The target is an XRE family transcriptional regulator from Bacteria, possibly one domain of it: MMTTKISEIISKYRGDKSLRDFATDLSEKMPESISHQTIKNWEEGIKPQYYTILAIFITYDDWRGAFALEILRVLKPELYKPDPIKSA

The starting binder is a nanobody, its residues numbered straight along the chain: QVQLQESGGGLVQPGGSLRLSCAASGLVDSIKFMGWFRQAPGKEREFVAMIIWRVPITDYADSVKGRFTISRDNGKNTVYLQMDSLKPEDTAVYYCAAHYFVRLGGSDYRAKRSWGQGTQVTVSS

Computed backbone of the complex, before any changes:
């Protein structure tokens, strides 16, 4: 289930790009490069670390931020709901 | 540009407790989140815990959930890692990390990560 959702999100945002080009795009303003192998591991069921995805989310104001937010909703659905009022 | 100083490591028996501290200085207003990582001999550095700086959202590695608690001090730019019920497999060098932004000019920027020098935690009989 998590692997399928994450693979679908990656496919949606990567489109026709190679994994290497996608990783390069995500790495542009990051403190450390994100390798294409890391992204492949996520597709294959290795759970992304929250701090890595959070770092992408807060770094980018474009499609890379939207990508990270969709992953965050899978990793932490209670924290990243699309509800404008926080559930108590 | 963000400097980190860890303290609080030491030798403790299994089942014991330690509290690690990490004080941040420099561009502290640019910090977005902080955390702890650890590295045991012959192993890769692994994530332990993180806290978002302005919102009390935390996350933990599965291996430490329920035993370790990350927190921060309002006004001192310091994070803590309370480690309870320590096990021999928790033996490692513990590193504090900070994720922050640096302006490059105009509206351009990039993210940076600073690391402390590490503090040794040893859990042994």
């Amino acid at each position: 289930m998590m692997t399928t959702k994450i693979s679908e999100i990656i496919s949606k945002y990567r489109g026709d790009k190679s994994l290497r080009d996608f990783a390069t795009d995500l790495s542009e303003k990051m403190p450390e490069s994100i390798s294409h192998q890391t992204i492949k591991n996520w597709e294959e069921g290795i759970k992304p670390q929250y701090y890595t995805i959070l770092a992408i989310f807060i770094t980018y104001d474009d499609w890379r931020g939207a990508f990270a937010l969709e992953i965050l909703r899978v990793l932490k659905p209670e924290l990243y709901k699309p509800d404008p009022i926080k559930s108590a | 540009q963000v400097q980190l100083q860890e303290s609080g490591g030491g030798l403790v028996q299994p089942g014991g407790s330690l509290r690690l501290s990490c004080a941040a200085s420099g561009l502290v207003d640019s910090i977005k989140f902080m955390g702890w990582f650890r590295q045991a001999p012959g192993k890769e550095r692994e994530f332990v815990a993180m806290i978002i700086w302005r919102v009390p959202i935390t996350d933990y590695a599965d291996s430490v959930k329920g035993r370790f608690t990350i927190s921060r001090d309002n006004g001192k730019n310091t994070v803590y890692l309370q480690m309870d019920s320590l096990k021999p497999e928790d033996t490692a060098v513990y590193y504090c990390a900070a994720h922050y932004f640096v302006r490059l000019g105009g509206s351009d920027y990039r993210a940076k990560r600073s690391w402390g020098q590490g503090t040794q935690v040893t859990v042994s009989s």

Every structure and binding outcome described here is a computer prediction; nothing was measured in a laboratory.

Step 1: Arg110→Thr

Thinking about Arg110→Thr for the binder: is it worth it? Arg110 sits in CDR3, where its long side chain packs against the target's Lys29.

Result: Probably not; binding is predicted to fall, so Arg110 stays. Thr110's side chain hydrogen-bonds to the backbone of Lys29, but the packing there is gone, and the binder's neighbouring Ala111 loses its contact with the target's Pro31. Thr is probably too short to cover this surface as Arg does.

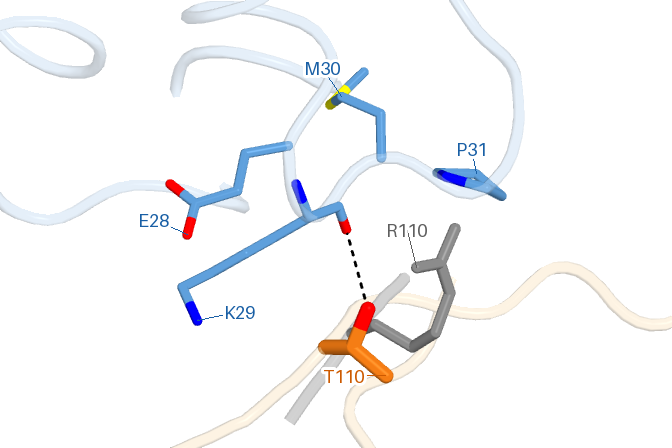
Arg110→Thr in orange over the old side chain in gray, with the target's Glu28, Lys29, Met30 and Pro31 in blue. Only one of the repeated predictions is pictured each time, with dashes for its possible hydrogen bonds; the discussion ignores those that don't recur across predictions.

Step 2: Met50→Leu

What verdict would you give Met50→Leu for binding the target? Met50, in CDR2, packs against the target's Tyr50, Tyr51 and Leu54.

Result: Favourable; predicted binding goes up, and Leu50 is carried forward. Leu50 keeps Tyr50 and Leu54 but not Tyr51, while the binder's Asp59 gains a contact with the target's Leu79. Leu suits this spot as another nonpolar side chain, though the contacts don't explain why it should beat Met.

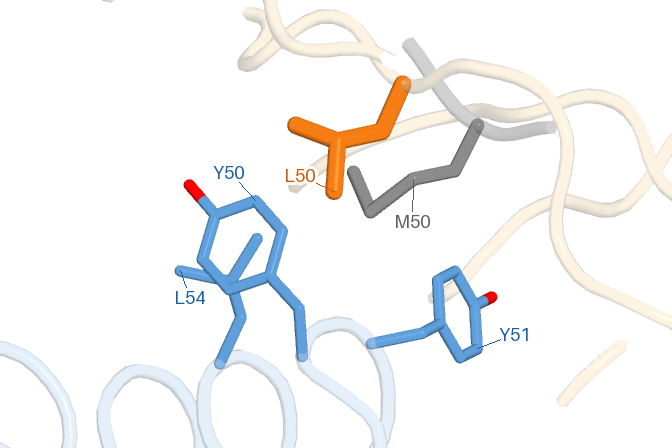
Met50→Leu beside the target's Tyr50, Tyr51 and Leu54.

Step 3: Arg113→Ile

Does Arg113→Ile reduce binding to the target? Arg113, in CDR3, packs on the target's Pro31 and forms a salt bridge with Glu32.

Result: No, binding is predicted to hold about level, so the mutation is not carried forward. Ile113 still packs on Pro31 but cannot pair with Glu32's charge. Elsewhere, Leu50 regains Tyr51, while Asp59 loses its packing on Lys76 and Leu79, and His99 loses a hydrogen bond to Thr59. The nonpolar contact with Pro31 may help offset the lost charge pair.

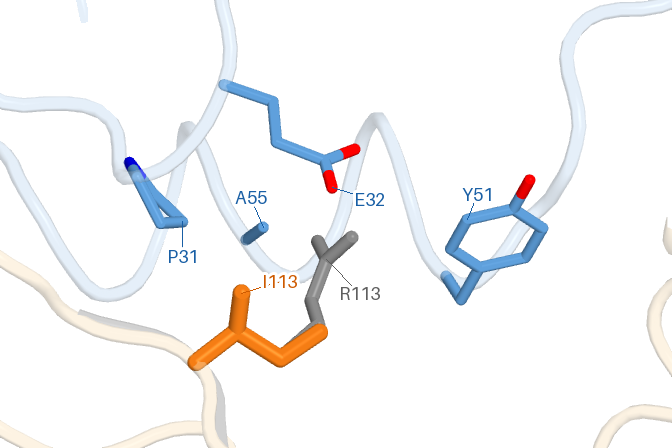
Arg113→Ile near the target's Pro31, Glu32, Tyr51 and Ala55.

Step 4: Arg110→Gln

Would Arg110→Gln leave the binder binding the target any differently from the best design so far? Arg110 packs on the target's Lys29, and its side chain now hydrogen-bonds to the backbone of Met30.

Result: No, essentially no differently, by prediction; Arg110 remains. Gln110 packs on Lys29 and hydrogen-bonds to the backbones of both Lys29 and Met30. Unlike Thr, Gln is probably long enough to replace what Arg does here, which suggests that the positive charge matters little.

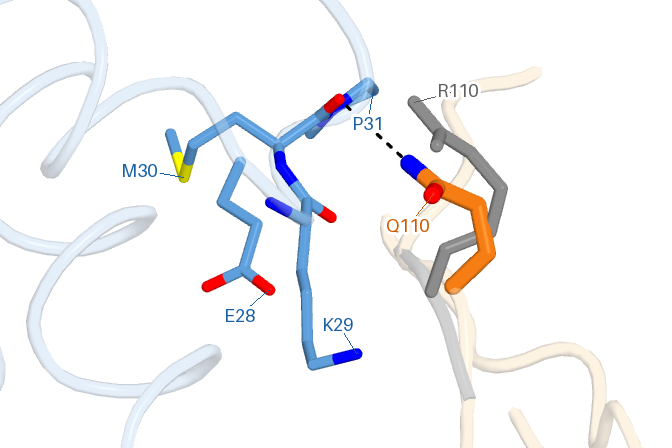
Arg110→Gln with the target's Glu28, Lys29, Met30 and Pro31.

Step 5: His99→Tyr

What happens to binding in the His99→Tyr variant? His99, in CDR3, packs on the target's Pro31 and Ala55 and hydrogen-bonds to Thr59.

Result: It likely goes up, and Tyr99 joins the best design so far. Tyr99 keeps all three of those contacts. Leu50 also reaches Tyr51, though Asp59 loses its packing on Lys76 and Leu79, and Ala111 loses Pro31. The likely benefit is a larger aromatic surface that can still form a hydrogen bond.

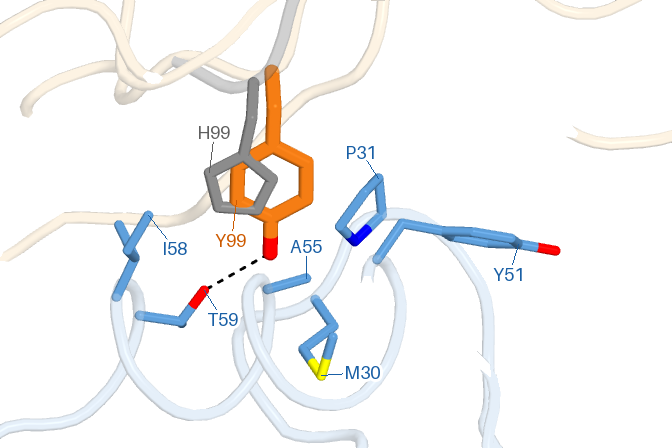
His99→Tyr among the target's Met30, Pro31, Tyr51, Ala55, Ile58 and Thr59.

Step 6: Tyr99→Gln

Choose one label for Tyr99→Gln: beneficial, detrimental, or neutral. Tyr99 packs on the target's Pro31 and Ala55 and hydrogen-bonds to Thr59.

Result: Detrimental, by a wide margin in the predictions, so Tyr99 stays. The model cannot place Gln99 reliably, so there are no new contacts to read. Gln can hydrogen-bond but has no aromatic ring, and that is the likely weakness.

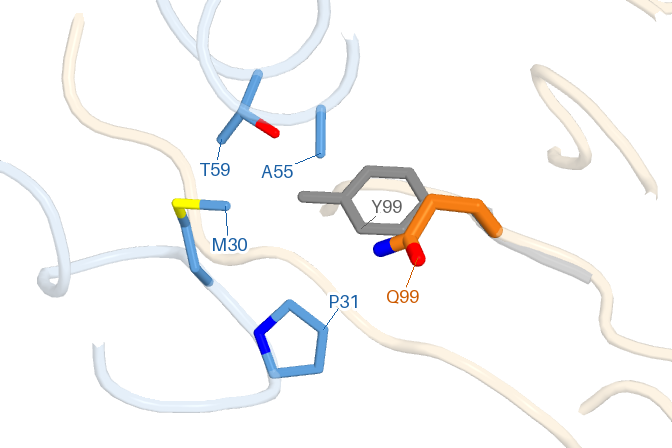
Tyr99→Gln, laid onto the earlier design's pose, with the target's Met30, Pro31, Ala55 and Thr59.

Step 7: Leu50→Gln with Phe101→Tyr

Thinking about Leu50→Gln together with Phe101→Tyr for the binder: worth it? Leu50 packs on the target's Tyr50, Tyr51 and Leu54. Phe101, in CDR3, packs on Ile58 and Thr59.

Result: Probably not; binding is predicted to fall sharply, and neither mutation is kept. The model settles on no dependable placement for either new residue. Both changes add polarity to a nonpolar side chain, which may be the trouble, but the pair cannot show which one did the harm.

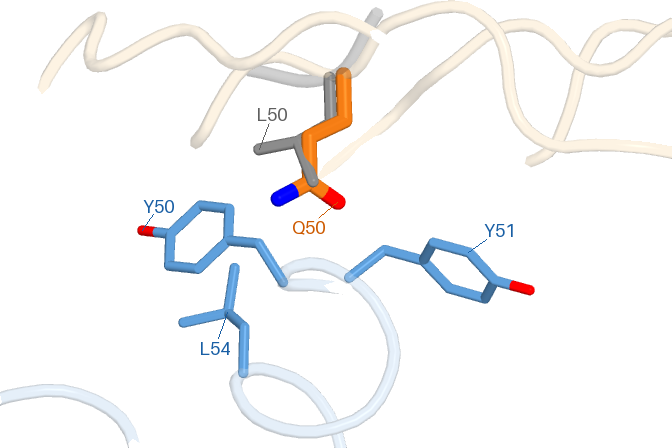
Leu50→Gln beside the target's Tyr50, Tyr51 and Leu54.

Step 8: Tyr99→Ile

What verdict would you give Tyr99→Ile for binding the target? Tyr99 still packs on the target's Pro31 and Ala55 and hydrogen-bonds to Thr59.

Result: Unfavourable; predicted binding drops steeply, and Tyr99 stays. Ile99 makes only a faint contact with Pro31. It is nonpolar, but it lacks both the aromatic ring and the hydroxyl, so greasiness alone is probably not enough here.

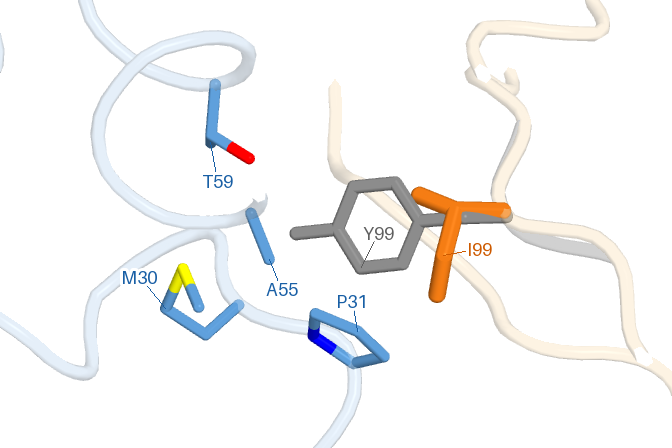
Tyr99→Ile near the target's Met30, Pro31, Ala55 and Thr59.

Step 9: Leu50→Lys

Does Leu50→Lys reduce binding to the target? Leu50 packs on the target's Tyr50, Tyr51 and Leu54.

Result: Yes, it reduces it greatly, by prediction, and Leu50 stays. Lys50 has no trustworthy modelled position. The likely cause is a charged group placed where the target offers two aromatic rings and a leucine. This mutation was made alone, so the loss belongs to position 50.

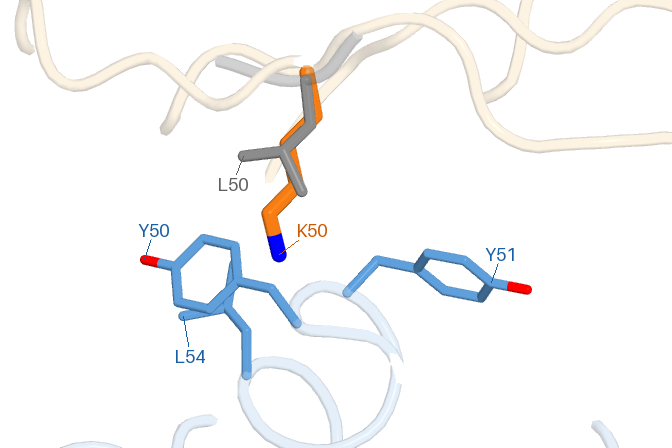
Leu50→Lys, laid onto the earlier design's pose, with the target's Tyr50, Tyr51 and Leu54.

Step 10: Lys32→Tyr

Would Lys32→Tyr leave the binder binding the target any differently from the best design so far? Lys32, in CDR1, packs on the target's Ile58.

Result: Yes, more weakly, by prediction, so Lys32 stays. Tyr32 still packs on Ile58, but the binder's Tyr99 loses its hydrogen bond to Thr59. The bulkier ring may disturb its surroundings, though the contacts give only that one clue.

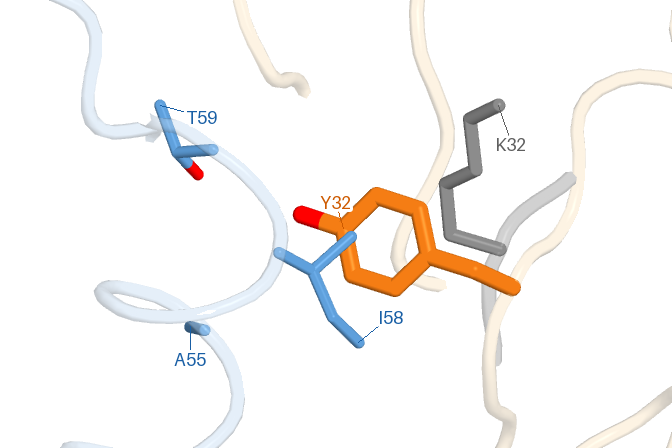
Lys32→Tyr with the target's Ala55, Ile58 and Thr59.

Step 11: Tyr109→Thr with Ala111→Leu

What happens to binding in the variant with Tyr109→Thr and Ala111→Leu? Both residues are in CDR3. Tyr109 packs on the target's Lys29, shares a backbone hydrogen bond with it, and hydrogen-bonds through its side chain to the backbone of Thr59. Ala111 has a backbone-to-backbone hydrogen bond with Lys29.

Result: It likely goes up, and both mutations are carried forward. Thr109 retains only a slight contact with Lys29. Leu111 keeps the backbone bond and packs on Pro31, Ala55 and Ile58. Tyr99 loses Ala55 and Thr59, and Arg110 loses its bond to Met30. Leu111's new nonpolar contacts probably outweigh these losses, but the gain belongs to the pair.

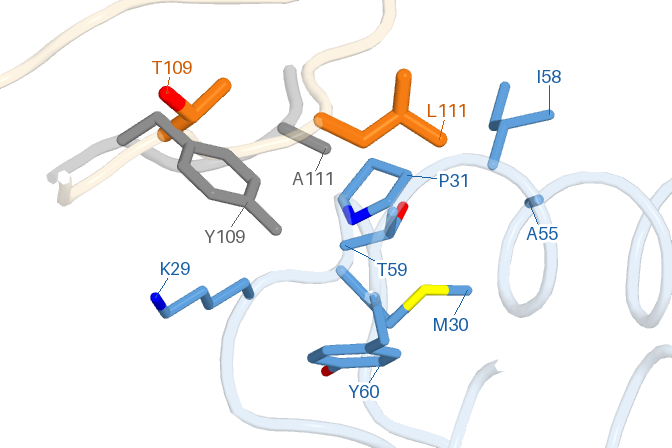
Tyr109→Thr and Ala111→Leu among the target's Lys29, Met30, Pro31, Ala55, Ile58, Thr59 and Tyr60.

Step 12: Phe101→Ala

Choose one label for Phe101→Ala: beneficial, detrimental, or neutral. Phe101 packs on the target's Ile58 and Thr59.

Result: Neutral, by prediction, and Phe101 stays. Ala101 has no lasting contact with the target, and Leu111 loses Ile58. Phe101's packing therefore seems to add little to predicted binding, despite how it looks in the model.

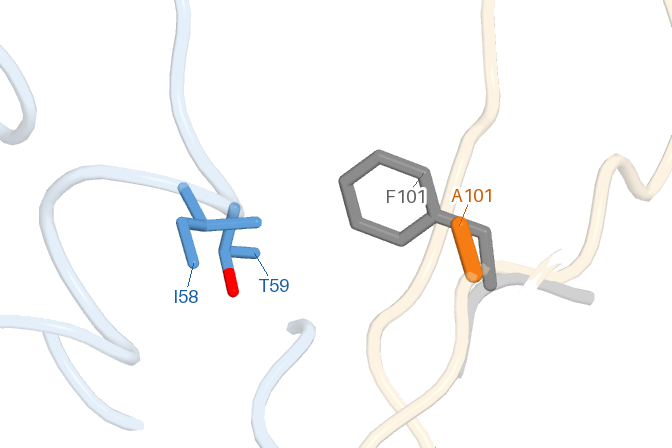
Phe101→Ala beside the target's Ile58 and Thr59.

Step 13: Leu111→Phe

Thinking about Leu111→Phe for the binder: is it worth it? Leu111 packs on the target's Pro31, Ala55 and Ile58 and keeps its backbone bond to Lys29.

Result: Probably not; a large fall in binding is predicted, and Leu111 stays. Phe111 keeps all those contacts and adds Thr59, and the binder's Phe33 gains Tyr51, while Arg113 loses Pro31. The contact list does not account for so large a drop; the ring may simply be too bulky here.

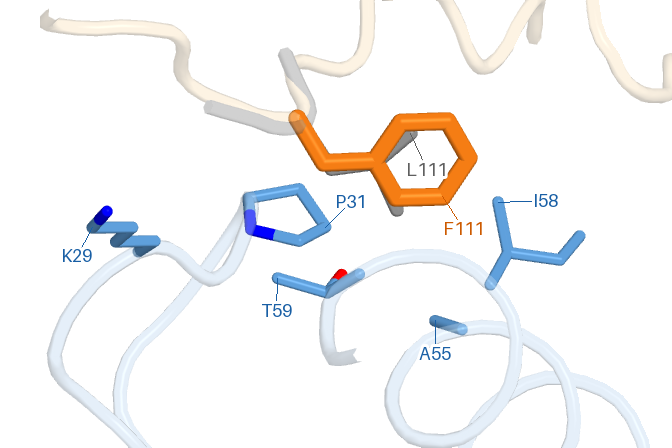
Leu111→Phe with the target's Lys29, Pro31, Ala55, Ile58 and Thr59.

Step 14: Tyr99→Trp with Asp108→Asn

What verdict would you give Tyr99→Trp combined with Asp108→Asn for binding the target? Tyr99 now packs on the target's Pro31 alone, and Asp108, also in CDR3, forms a salt bridge with Lys29.

Result: Neutral; predicted binding is about flat, and neither mutation is carried forward. Trp99 packs on Tyr51 instead of Pro31, Asn108 has only a weak contact with Lys29, and Arg110's side chain gains a hydrogen bond to the backbone of Glu28. Asn lacks the charge for a salt bridge, but the two effects cannot be separated.

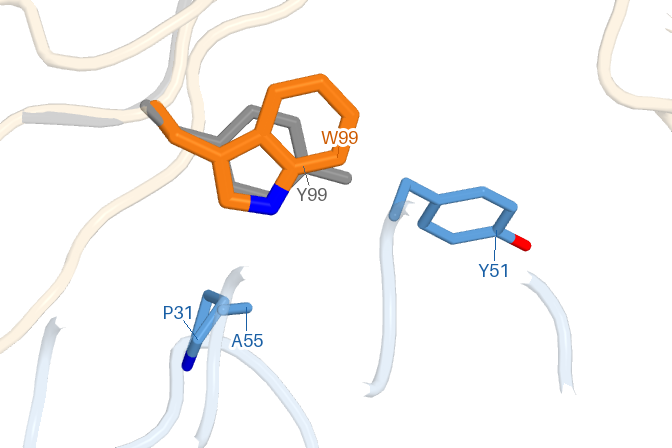
Tyr99→Trp near the target's Pro31, Tyr51 and Ala55.

Step 15: Tyr99→Val

Does Tyr99→Val reduce binding to the target? Tyr99 packs on the target's Pro31.

Result: Yes, it reduces it severely, by prediction, so Tyr99 stays. No reliable position emerges for Val99. Like Ile, Val is nonpolar but has no ring, which again points to an aromatic requirement.

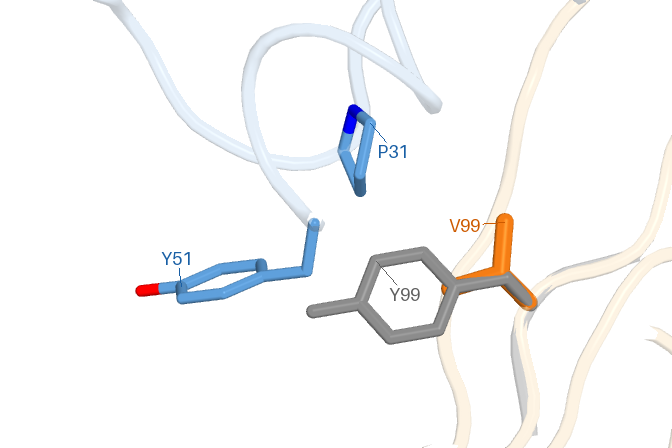
Tyr99→Val, laid onto the earlier design's pose, with the target's Pro31 and Tyr51.

Step 16: Lys32→Phe with Asp59→Tyr

Would Lys32→Phe plus Asp59→Tyr leave the binder binding the target any differently from the best design so far? Lys32 packs on the target's Ile58. Asp59, in CDR2, packs on Tyr50 and forms a salt bridge with Lys76.

Result: Yes, far more weakly, by prediction, and both original residues stay. Neither new side chain can be placed with confidence. Tyr59 cannot supply the negative charge that pairs with Lys76, a plausible part of the loss, but the two mutations were not tested apart.

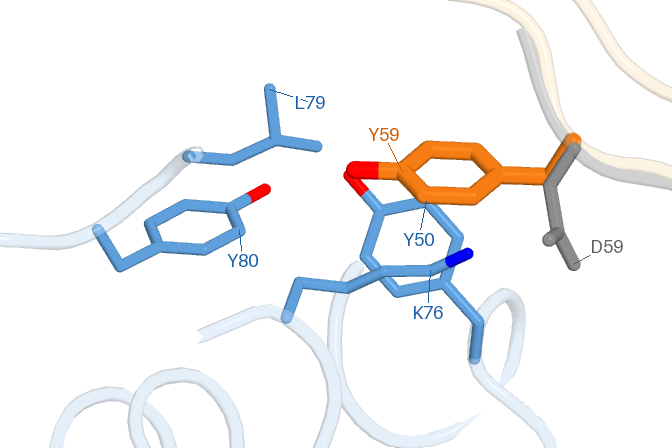
Asp59→Tyr, laid onto the earlier design's pose, with the target's Tyr50, Lys76, Leu79 and Tyr80.

Step 17: Leu111→Ala

What happens to binding in the Leu111→Ala variant? Leu111 packs on the target's Pro31, Ala55 and Ile58, alongside its backbone bond to Lys29.

Result: It likely goes down a long way, so Leu111 stays. Ala111 keeps the backbone bond and packs on Pro31 and Thr59, and Tyr99 regains Ala55, but position 111 no longer covers Ala55 or Ile58. Ala is probably too small to fill the space. With Thr109 in place, Leu111 clearly matters to the prediction.

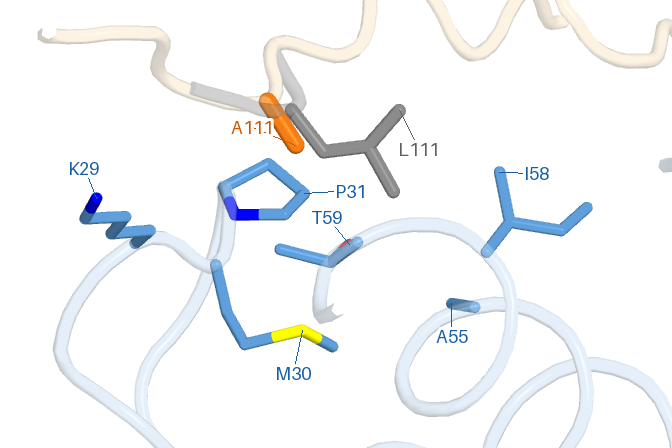
Leu111→Ala among the target's Lys29, Met30, Pro31, Ala55, Ile58 and Thr59.

Step 18: Phe33→Trp

Choose one label for Phe33→Trp: beneficial, detrimental, or neutral. Phe33, in CDR1, packs on the target's Leu54, Ala55 and Ile58.

Result: Detrimental, by prediction, and Phe33 stays. Trp33 touches the same three residues, but the binder's Ile57 loses its packing on Leu79. The larger side chain may fit less comfortably, though the contacts show little of the cause.

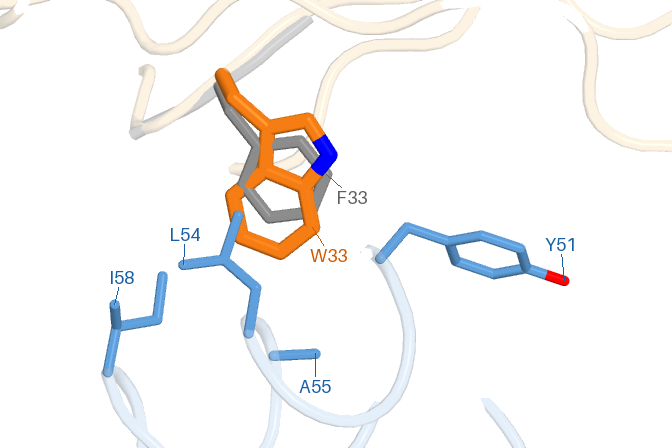
Phe33→Trp with the target's Tyr51, Leu54, Ala55 and Ile58.

Step 19: Arg113→Tyr

Thinking about Arg113→Tyr for the binder: worth it? Arg113 packs on the target's Pro31 and forms a salt bridge with Glu32.

Result: Probably not; binding is predicted to fall heavily, and Arg113 stays. Tyr113 packs on Pro31 and Glu32 without the salt bridge. Tyr99 gains contacts with Ala55, Ile58 and Thr59, but Phe101 loses Ile58 and Thr59, and Arg110 loses Lys29. The missing charge pair is not a full explanation, since Ile113 also lacked it and held level in an earlier design; the bulky ring may add to the problem.

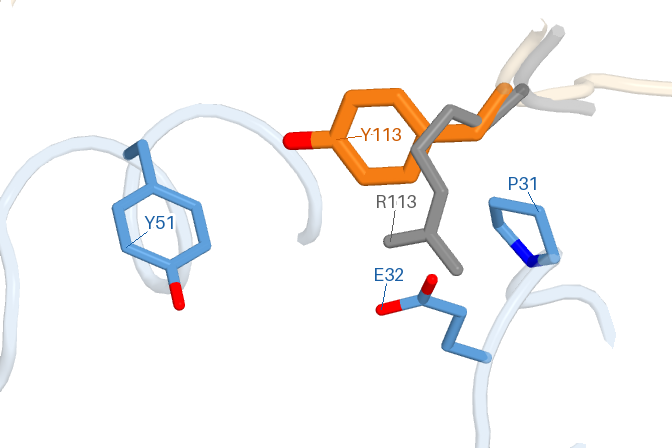
Arg113→Tyr beside the target's Pro31, Glu32 and Tyr51.

The best design overall

Which design comes out on top? It is the one carrying Met50→Leu, His99→Tyr, Tyr109→Thr and Ala111→Leu, and it is predicted to bind far more strongly than the start: QVQLQESGGGLVQPGGSLRLSCAASGLVDSIKFMGWFRQAPGKEREFVALIIWRVPITDYADSVKGRFTISRDNGKNTVYLQMDSLKPEDTAVYYCAAYYFVRLGGSDTRLKRSWGQGTQVTVSS

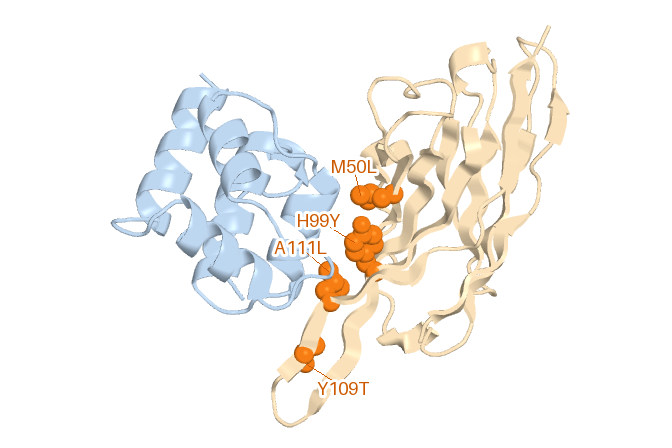
The whole final complex, with the target in pale blue, the binder in pale orange, and the side chains that differ from the start as orange spheres.

What this target wants from a binder

Which positions carry the interface? The predictions favor a nonpolar core. Position 50 wants Leu against the target's Tyr50 and Tyr51: Met is weaker, Lys is very poor, and Gln failed in a pair. Position 111 wants Leu against Pro31, Ala55 and Ile58, since Ala seems too small and Phe does badly. Position 33 favors Phe over Trp.

What does position 99 need? An aromatic side chain, preferably Tyr. His is weaker, and Gln, Ile and Val all fare very badly. Trp held level, but only alongside Asp108→Asn.

Where do charge and polarity help? Arg113 faces Glu32, and Asp59 faces Lys76. Keeping both is the cautious choice, though Ile113 once held level and Asp59 was changed only in a pair. Position 110 wants a long side chain that can hydrogen-bond, Arg or Gln rather than Thr. Lys32 is better left alone than changed to Tyr.

Where is there freedom? Phe101 can apparently shrink to Ala at little cost. Thr109 is accepted alongside Leu111, but its own effect is unknown, as is that of Asn108.

What should be avoided? Polar or charged groups at position 50, side chains without a ring at 99, and any change of size at 111. A longer contact list is no guarantee either: Phe111 touched more of the target and was still predicted to bind much more weakly.